Mutating a minibinder against a bacterial isochorismatase family protein

The target was a bacterial isochorismatase family protein, possibly a single domain of it.

Target sequence: MSRTALLVIDVQNDYFPQGKMALFGAEQALKHINRLEADFIKNAQPIIYIQHSAKQAQATFFEEGTEGAELHAGLQINQDPIIIEKHYPNSFFETNLKQVLDQLKVERLVISGMMTHMCVDATSRAAAELD

Starting binder: QTFEEVLREAQEALAAAARRFRRRNPRRPPPEGPRFRNLDRILIVFFAGQPPYDDDDDDVEEYVELVDRLMDRLIDAVLREVF

A model of the two together, with the target as the first chain:
Amino acid sequence: MSRTALLVIDVQNDYFPQGKMALFGAEQALKHINRLEADFIKNAQPIIYIQHSAKQAQATFFEEGTEGAELHAGLQINQDPIIIEKHYPNSFFETNLKQVLDQLKVERLVISGMMTHMCVDATSRAAAELD
Amino acid sequence: QTFEEVLREAQEALAAAARRFRRRNPRRPPPEGPRFRNLDRILIVFFAGQPPYDDDDDDVEEYVELVDRLMDRLIDAVLREVF
């Protein structure tokens, strides 16, 4: 069985009700992500959480240091999680994500998270180019 | 049934639901649905995508329920494919 990693992109408080950029369907997406998390944990396969932080002083959402930028408490994060901080839509850009995937000997990715046409789309394109 | 067949059926069902929603709601888009892609070693599953809708609408609820069922089926297929 080849090693598969689950990427969970930008599941953070500002995308949920009462956040600064609440999305339609965020809680539904979390429910589905929880199903993926449970099975990856059961099968001892790695889960990698991507946390976006905006560094500009007047960030609309995910402002560094705020509760809005924190990962959502509904995630099934274990005691020793792999969390990678990013500042751009592409999760590979200026991060150690590729190095982490290489060290874990990951051969396949399941990419999930938020928002479909932004960070998830950019990360998927970058992953295809690196493969 | 293969993963590719499940993926194609889910995408077709989502497209049909979007067309139904647009016919009934010509002045607003449907909620953005999930995107599913199989790029050899990369499987793309589900995403939330839009600002809040007025959620008292039966058409929005119908669309969301269909998307939820399609996501359940797709996640089952993804988990079988990788495990």
């Amino acid at each position: 069985m080849s090693r598969t990693a689950l990427l969970v992109i930008d599941v953070q408080n500002d995308y949920f009700p009462q956040g600064k950029m609440a999305l339609f369907g965020a809680e539904q997406a979390l429910k589905h992500i929880n199903r993926l998390e449970a099975d990856f944990i059961k099968n001892a396969q790695p889960i990698i959480y991507i946390q976006h932080s905006a560094k500009q002083a007047q960030a609309t959402f995910f402002e560094e240091g705020t509760e809005g930028a924190e990962l959502h408490a509904g995630l099934q994060i274990n005691q020793d999680p792999i969390i990678i901080e990013k500042h751009y839509p592409n999760s590979f850009f200026e991060t150690n994500l590729k190095q982490v995937l290489d060290q874990l000997k990951v051969e396949r990715l399941v990419i999930s998270g938020m928002m479909t046409h932004m960070c998830v789309d950019a990360t998927s394109r970058a992953a295809a180019e690196l493969d | 049934q293969t993963f590719e067949e499940v993926l194609r059926e889910a995408q077709e069902a989502l497209a049909a639901a979007a067309r139904r929603f647009r016919r009934r709601n010509p002045r607003r888009p449907p909620p953005e649905g999930p995107r599913f892609r199989n790029l050899d070693r990369i499987l793309i599953v589900f995403f939330a995508g839009q600002p809040p809708y007025d959620d008292d609408d039966d058409d929005v609820e119908e669309y969301v329920e269909l998307v939820d069922r399609l996501m359940d089926r797709l996640i089952d297929a993804v988990l079988r494919e990788v495990f």

All structures and binding effects here were predicted, and none were measured.

The 83-residue binder sat with its second strand paired to the target's strand at Leu109 and Ile111. Its second helix lay along the target helix bearing Gln28, His32, Arg35 and Leu36. Binder Pro31, Tyr53, Val60 and Val64 gathered around target Phe24. This design was the first lead, and each step mutated the current lead.

Step 1 combined V64I and F83M. Val64 had packed against target Phe24, and the terminal Phe83 against target Asp39, Phe40, Asn43 and Gln45. Binding held steady, per the model, so the lead stayed. Ile64 kept valine's contacts, while Met83 only grazed the target, suggesting that the terminal ring was dispensable.

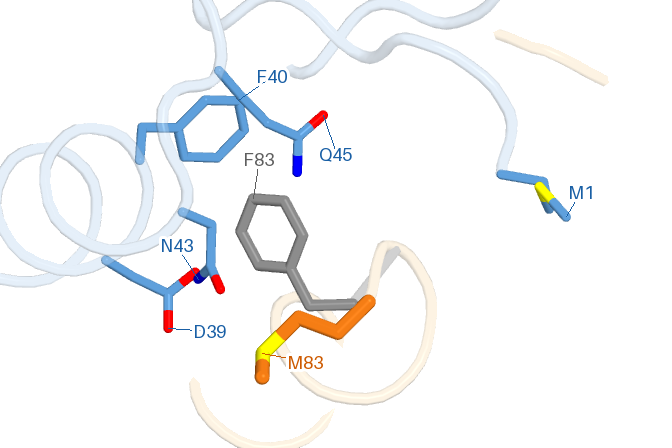
F83M near target Asp39, Phe40 and Asn43, with the old side chain gray, the new one orange and target residues blue. Dashes in these pictures mark polar contacts in a single prediction; the description keeps to bonds found in a majority of the models.

Step 2 was F46N, in the second strand, where Phe46 had rested on target Ala29. With it installed, the design was predicted to be an equivalent binder and was not kept. Asn46 hydrogen-bonded to target Thr116 and touched Val120, perhaps making up for the lost ring.

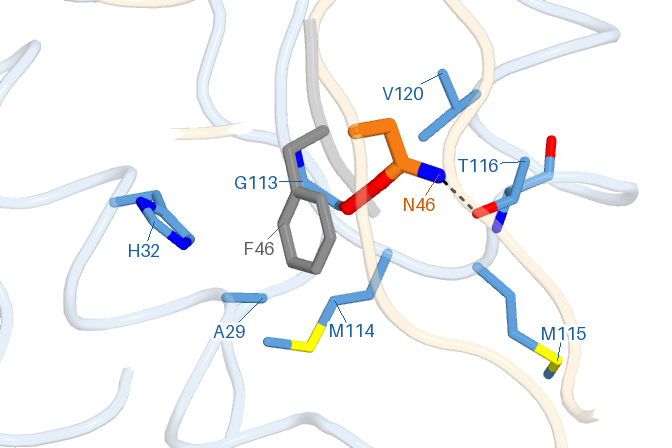
F46N with target Ala29, Thr116 and Val120.

Step 3 looked at L39N and F47Y. Leu39 had only brushed target Ala128, while Phe47 lay against target Ser112, Gly113 and Thr116. The predicted call was no real change, and the lead stood. Asn39 stayed peripheral. Tyr47 reached target Ala29, His32 and Ile33, but binder Arg35 lost its salt bridge to target Asp121, so gains and losses may have cancelled.

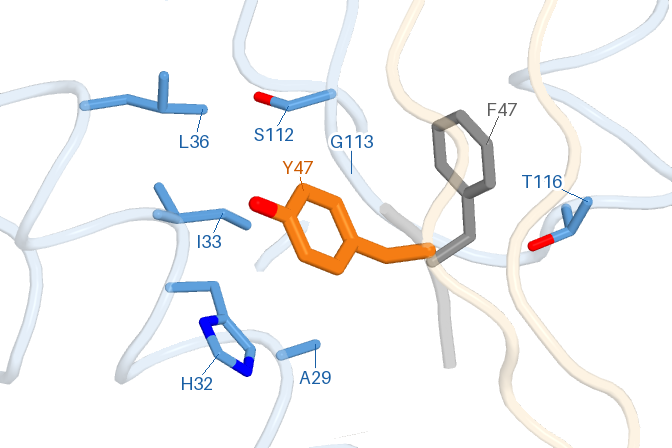
F47Y among target Ala29, His32, Ile33 and Gly113.

Step 4 brought L43M, F47L and I75F. Leu43 had packed on target Val110, Phe47 on the target's Ser112 to Thr116 stretch, and helical Ile75 on target His32, Arg35 and Leu36. This variant bound worse in the prediction and was dropped. Met43 kept the strand pairing, Leu47 moved toward target Ala29 and Ile33, and Phe75 lost target Arg35. Neither Met43 nor binder Val78 packed on target Val110, so a bulky ring at 75 may have unsettled the helix.

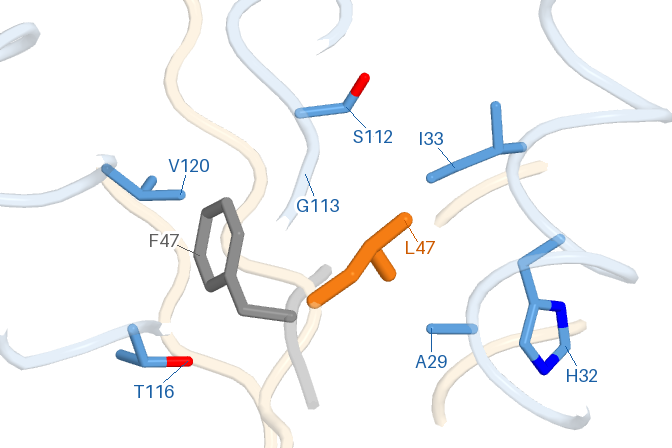
F47L with target Ala29, Ile33 and Gly113.

Step 5 made L43I, V45I and F47V along the second strand. Leu43 and Val45 had supplied the backbone pairing, and Phe47 had covered target Ser112 and Gly113. The modelled variant performed on par with the current lead, which stayed. The pairing survived, and Ile45 took over the contact with target Val110. Val47 hardly reached the target, hinting that a ring was not essential there.

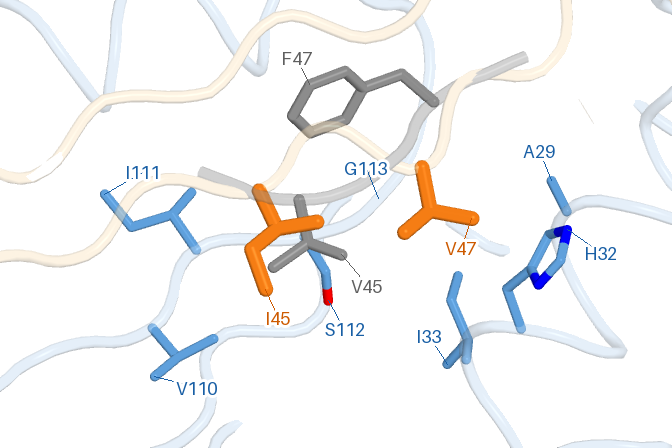
F47V and V45I near target Val110, Ile111 and Gly113.

Step 6 tried L43I, L74M and F83N. Leu43 had touched target Val110, Leu74 had no steady target contact, and Phe83 lay by target Asp39, Phe40 and Asn43. Binding rose, per the model, and this became the current lead. Ile43 kept its backbone bonds, Met74 stayed off the target, and Asn83 hydrogen-bonded to target Asp39 and Asn43. An amide plausibly suited that polar patch, though no mutation was isolated.

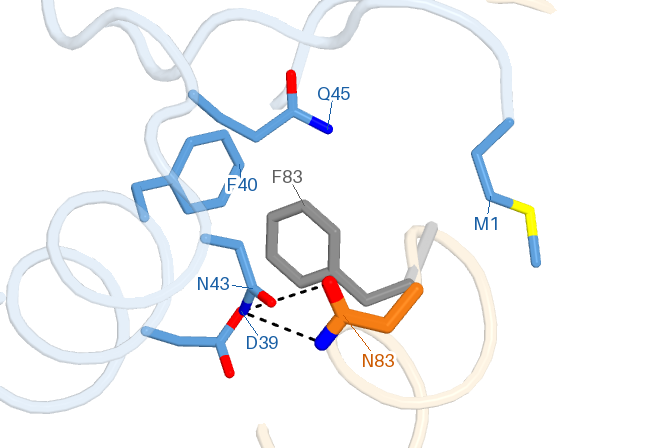
F83N with target Asp39, Phe40 and Asn43.

Step 7 combined R35E, R41D and F47E. Binder Arg35 had formed a salt bridge with target Asp121, and Arg41 a backbone bond with target Leu109. In this lead, Phe47 packed broadly, including on target Ala29, His32 and Ile33. With all three installed, the design was a predicted equal and was set aside. Glu47 packed only on Ala29, and Glu35 and Asp41 sat near like charges, target Asp121 and Asp131. Binder Arg37 picked up the bridge to Asp121, which may have compensated.

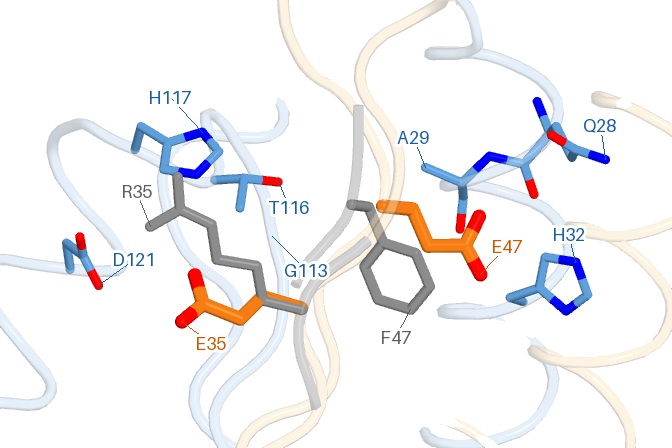
F47E and R35E with target Ala29, His32 and Asp121.

Step 8 looked at R41D, V45I and F47E. Arg41 and Val45 had bonded to the target strand through their backbones, and Phe47 lay between that strand and the target helix. The predicted call was about the same binding, leaving the lead unchanged. Both backbone links held, as expected of bonds that need no particular side chain. Ile45 reached target Leu36, while Glu47 kept just a backbone bond to target Thr116.

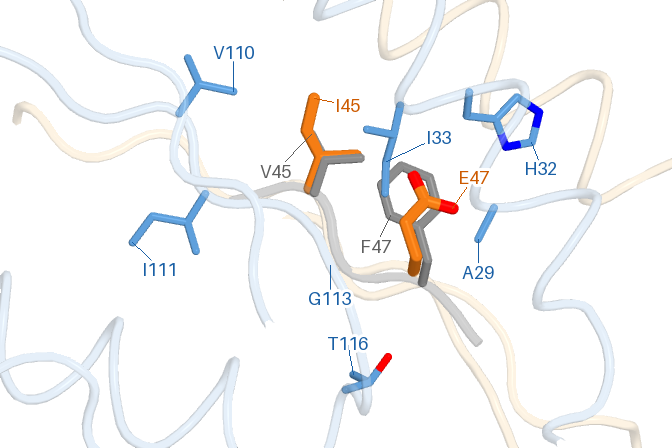
F47E and V45I near target Ile111, Gly113 and Thr116.

Step 9 made R35Q, G49S and Q50Y. Binder Arg35 had contacted target Thr116 and Asp121, while loop residues Gly49 and Gln50 skimmed target Leu23 and Phe24. The variant bound about as well in the model and was not adopted. Gln35 kept the Thr116 contact without the salt bridge, again suggesting that this bridge was expendable. Ser49 and Tyr50 remained marginal.

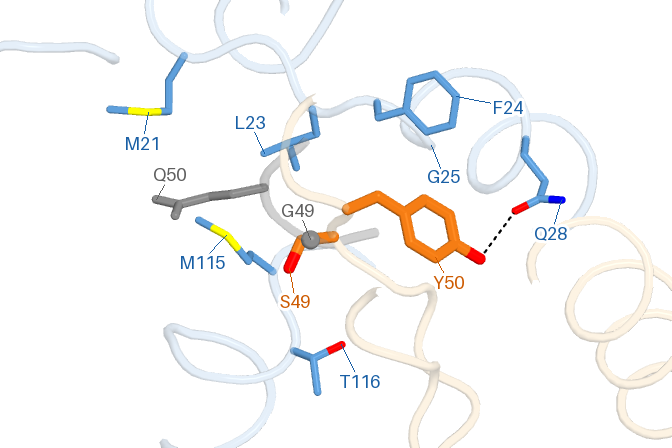
Q50Y and G49S beside target Met21, Leu23 and Phe24.

Step 10 joined F47V, A48G and I75Y. Phe47 had packed against target Ala29, His32 and Ile33, Ala48 had a backbone bond to target Thr116, and Ile75 sat on the target helix. The variant was predicted to perform far worse than the current lead and was discarded. Val47 packed less widely and Gly48 lost its bond. Tyr75 kept its neighbours, but binder Asp72 lost hydrogen bonds to target His32 and Arg35. Since F47V had been tolerated in step 5, glycine's flexibility or tyrosine's bulk seemed likelier causes.

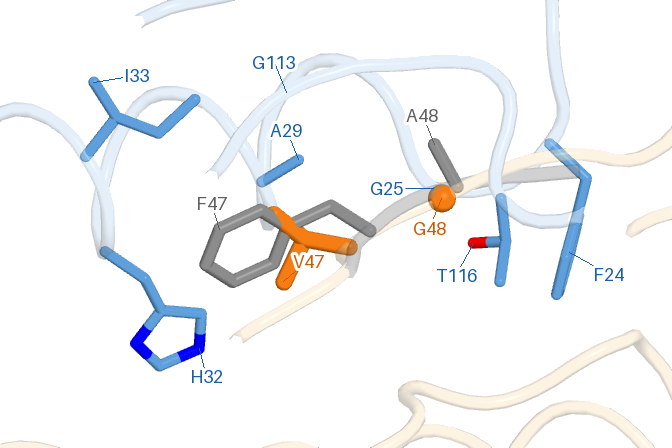
F47V and A48G with target Ala29, Ile33 and Thr116.

Step 11 tried R41D, F46T and F47E. Arg41 had paired with target Leu109, Phe46 now lay on target Thr116, Val120 and Asp121, and Phe47 reached the target helix. Modelled binding rose, giving a new lead. Asp41 kept the pairing. Thr46 hydrogen-bonded to target Thr116 and packed on Ser112 and Val120, while Glu47 hydrogen-bonded to target Gln28 and His32. R41D and F47E had brought no gain in steps 7 and 8, so threonine, which favors strands, may have helped position the glutamate, though it was never tested alone.

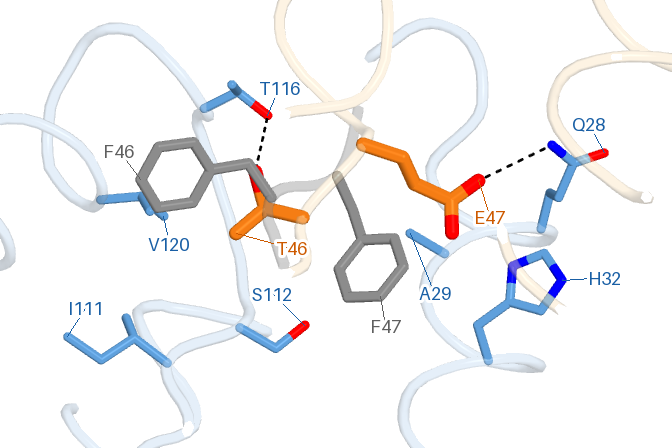
F47E and F46T with target Gln28, His32, Thr116 and Val120.

Step 12 was V60N, in the second helix, where Val60 had packed on target Phe24. With it installed, the design was predicted to be an inferior binder and was rejected. Asn60 made no steady contact, and binder Tyr53 also left Phe24. A polar amide probably disrupted the hydrophobic cluster around that ring.

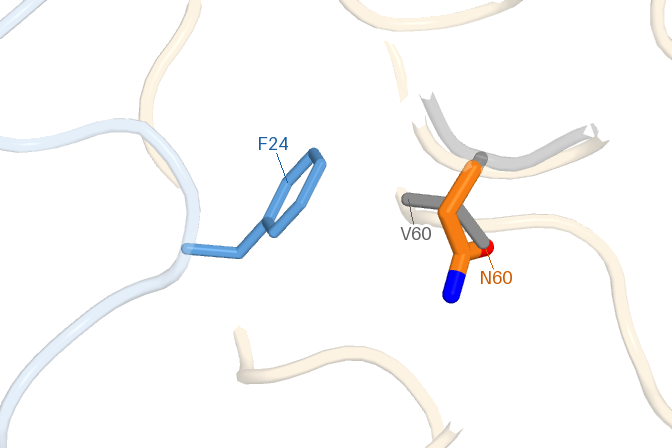
V60N beside target Phe24.

Step 13 looked at E47R and A48I. Glu47 had bonded to target Gln28 and His32, and Ala48 had touched target Met114 and bonded to Thr116. The predicted call was reduced binding, so the lead stayed. Arg47 kept the Gln28 bond but lost His32. Ile48 touched target Met115 and Thr116 without the backbone bonds, and binder Tyr53 left target Phe24. The larger side chains may have crowded this junction.

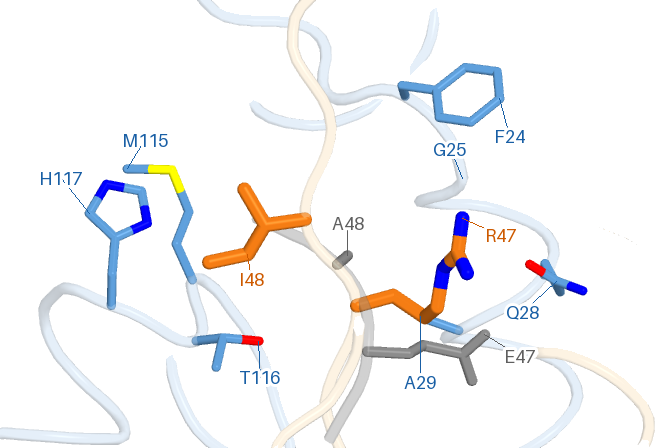
E47R and A48I with target Gln28, Ala29, Met115 and Thr116.

Step 14 combined Q50N, Y53F and V67P. Gln50 had a backbone bond to target Phe24, Tyr53 packed on that ring, and Val67 brushed target Gln28. This variant bound far worse in the prediction and was dropped. Asn50 kept its bond, but Phe53 and Pro67 had no steady contact. Binder Val60 lost target Phe24, and binder Asp68 lost target His32. Proline likely distorted the helix, although the other mutations could have contributed.

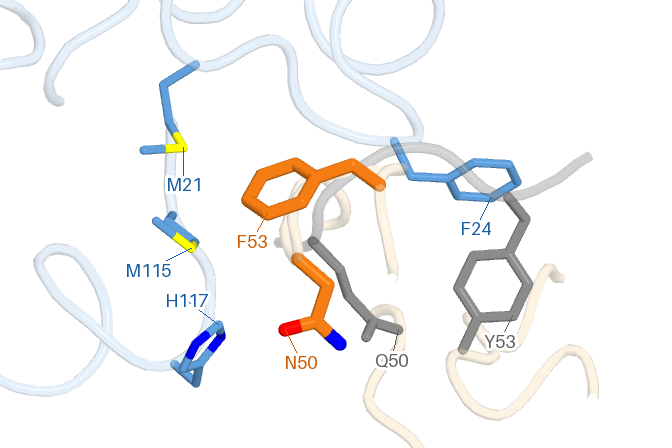
Q50N and Y53F near target Met21 and Phe24.

Step 15 paired R35E with P52N. Binder Arg35 had contacted target Thr116 and Asp121, and loop residue Pro52 had grazed target Ala22 and Phe24. The variant was predicted to outperform the current lead and replaced it. Glu35 stayed on Thr116 without the salt bridge, and Asn52 barely met Ala22. Binder Pro51 newly packed on target Met21 and Leu23, so removing the adjacent proline may have let the loop settle.

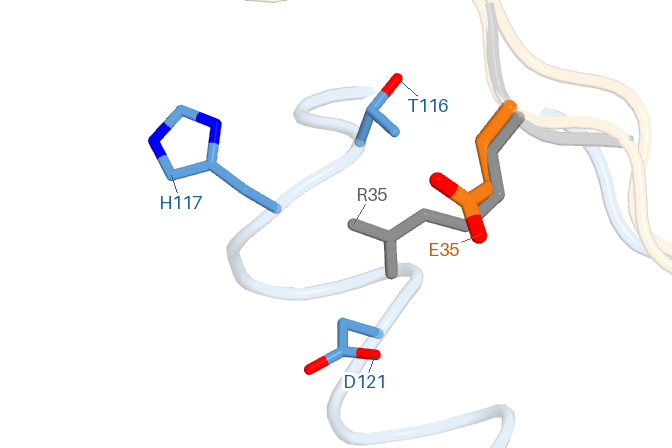
R35E near target Thr116, His117 and Asp121.

Step 16 tried G33E, at a loop glycine with no steady target contact. Binding rose, per the model, and the mutation was kept. Glu33 made no steady contact either. Binder Asp68 gained a hydrogen bond to target Gln28 while Glu47 lost one, and binder Glu32 left target His117. These contacts did not explain the gain.

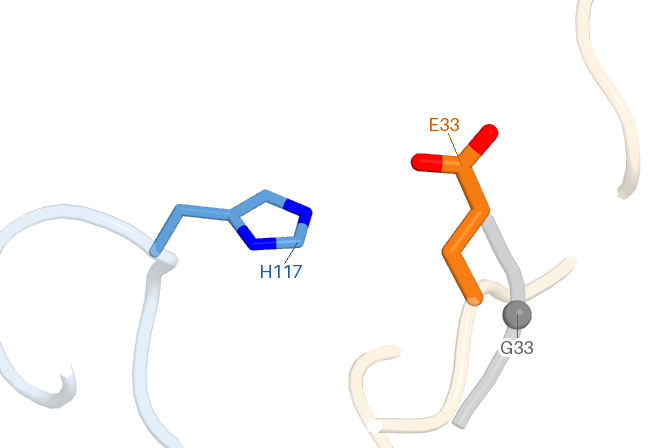
G33E with target His117.

That design was the best overall, with a confidently modelled interface and far better predicted binding than the start. It carried G33E, R35E, R41D, L43I, F46T, F47E, P52N, L74M and F83N.

Final binder: QTFEEVLREAQEALAAAARRFRRRNPRRPPPEEPEFRNLDDIIIVTEAGQPNYDDDDDDVEEYVELVDRLMDRMIDAVLREVN

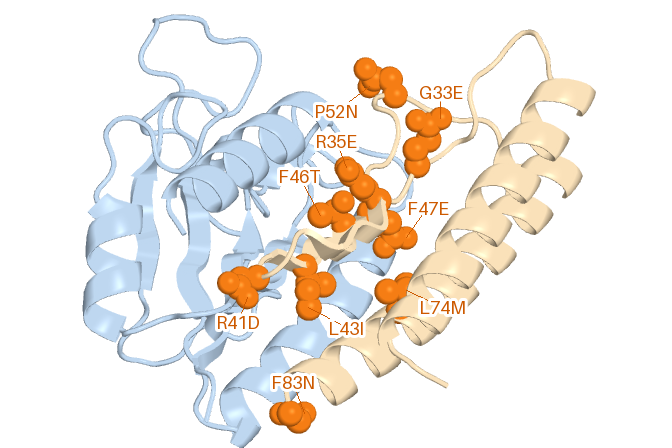
The final complex, with the target pale blue, the binder pale orange and side chains that differ from the start as orange spheres.

For this target, the predictions favored a binder strand pairing with target Leu109 and Ile111 through positions 41, 43 and 45, with Ile42 packed alongside. They favored hydrophobic cover for target Phe24 from binder Pro31, Tyr53, Val60 and Val64. They also favored an unbroken helix, with Met71, Ile75 and Leu79 against the target helix, Asp68 bonding to target Gln28 and His32, and Asp72 and Asp76 pairing with target Arg35.

Polar side chains suited three formerly aromatic positions, each changed alongside other mutations: Thr46 by target Ser112 and Thr116, Glu47 by target His32, and Asn83 by target Asp39 and Asn43. Binder position 35 needed no positive charge, with Arg37 able to meet target Asp121.

The clearest change to avoid was asparagine at 60. On evidence from combined mutations only, the predictions also disfavored aromatics at 75, glycine or isoleucine at 48, arginine at 47, and proline at 67 together with phenylalanine at 53.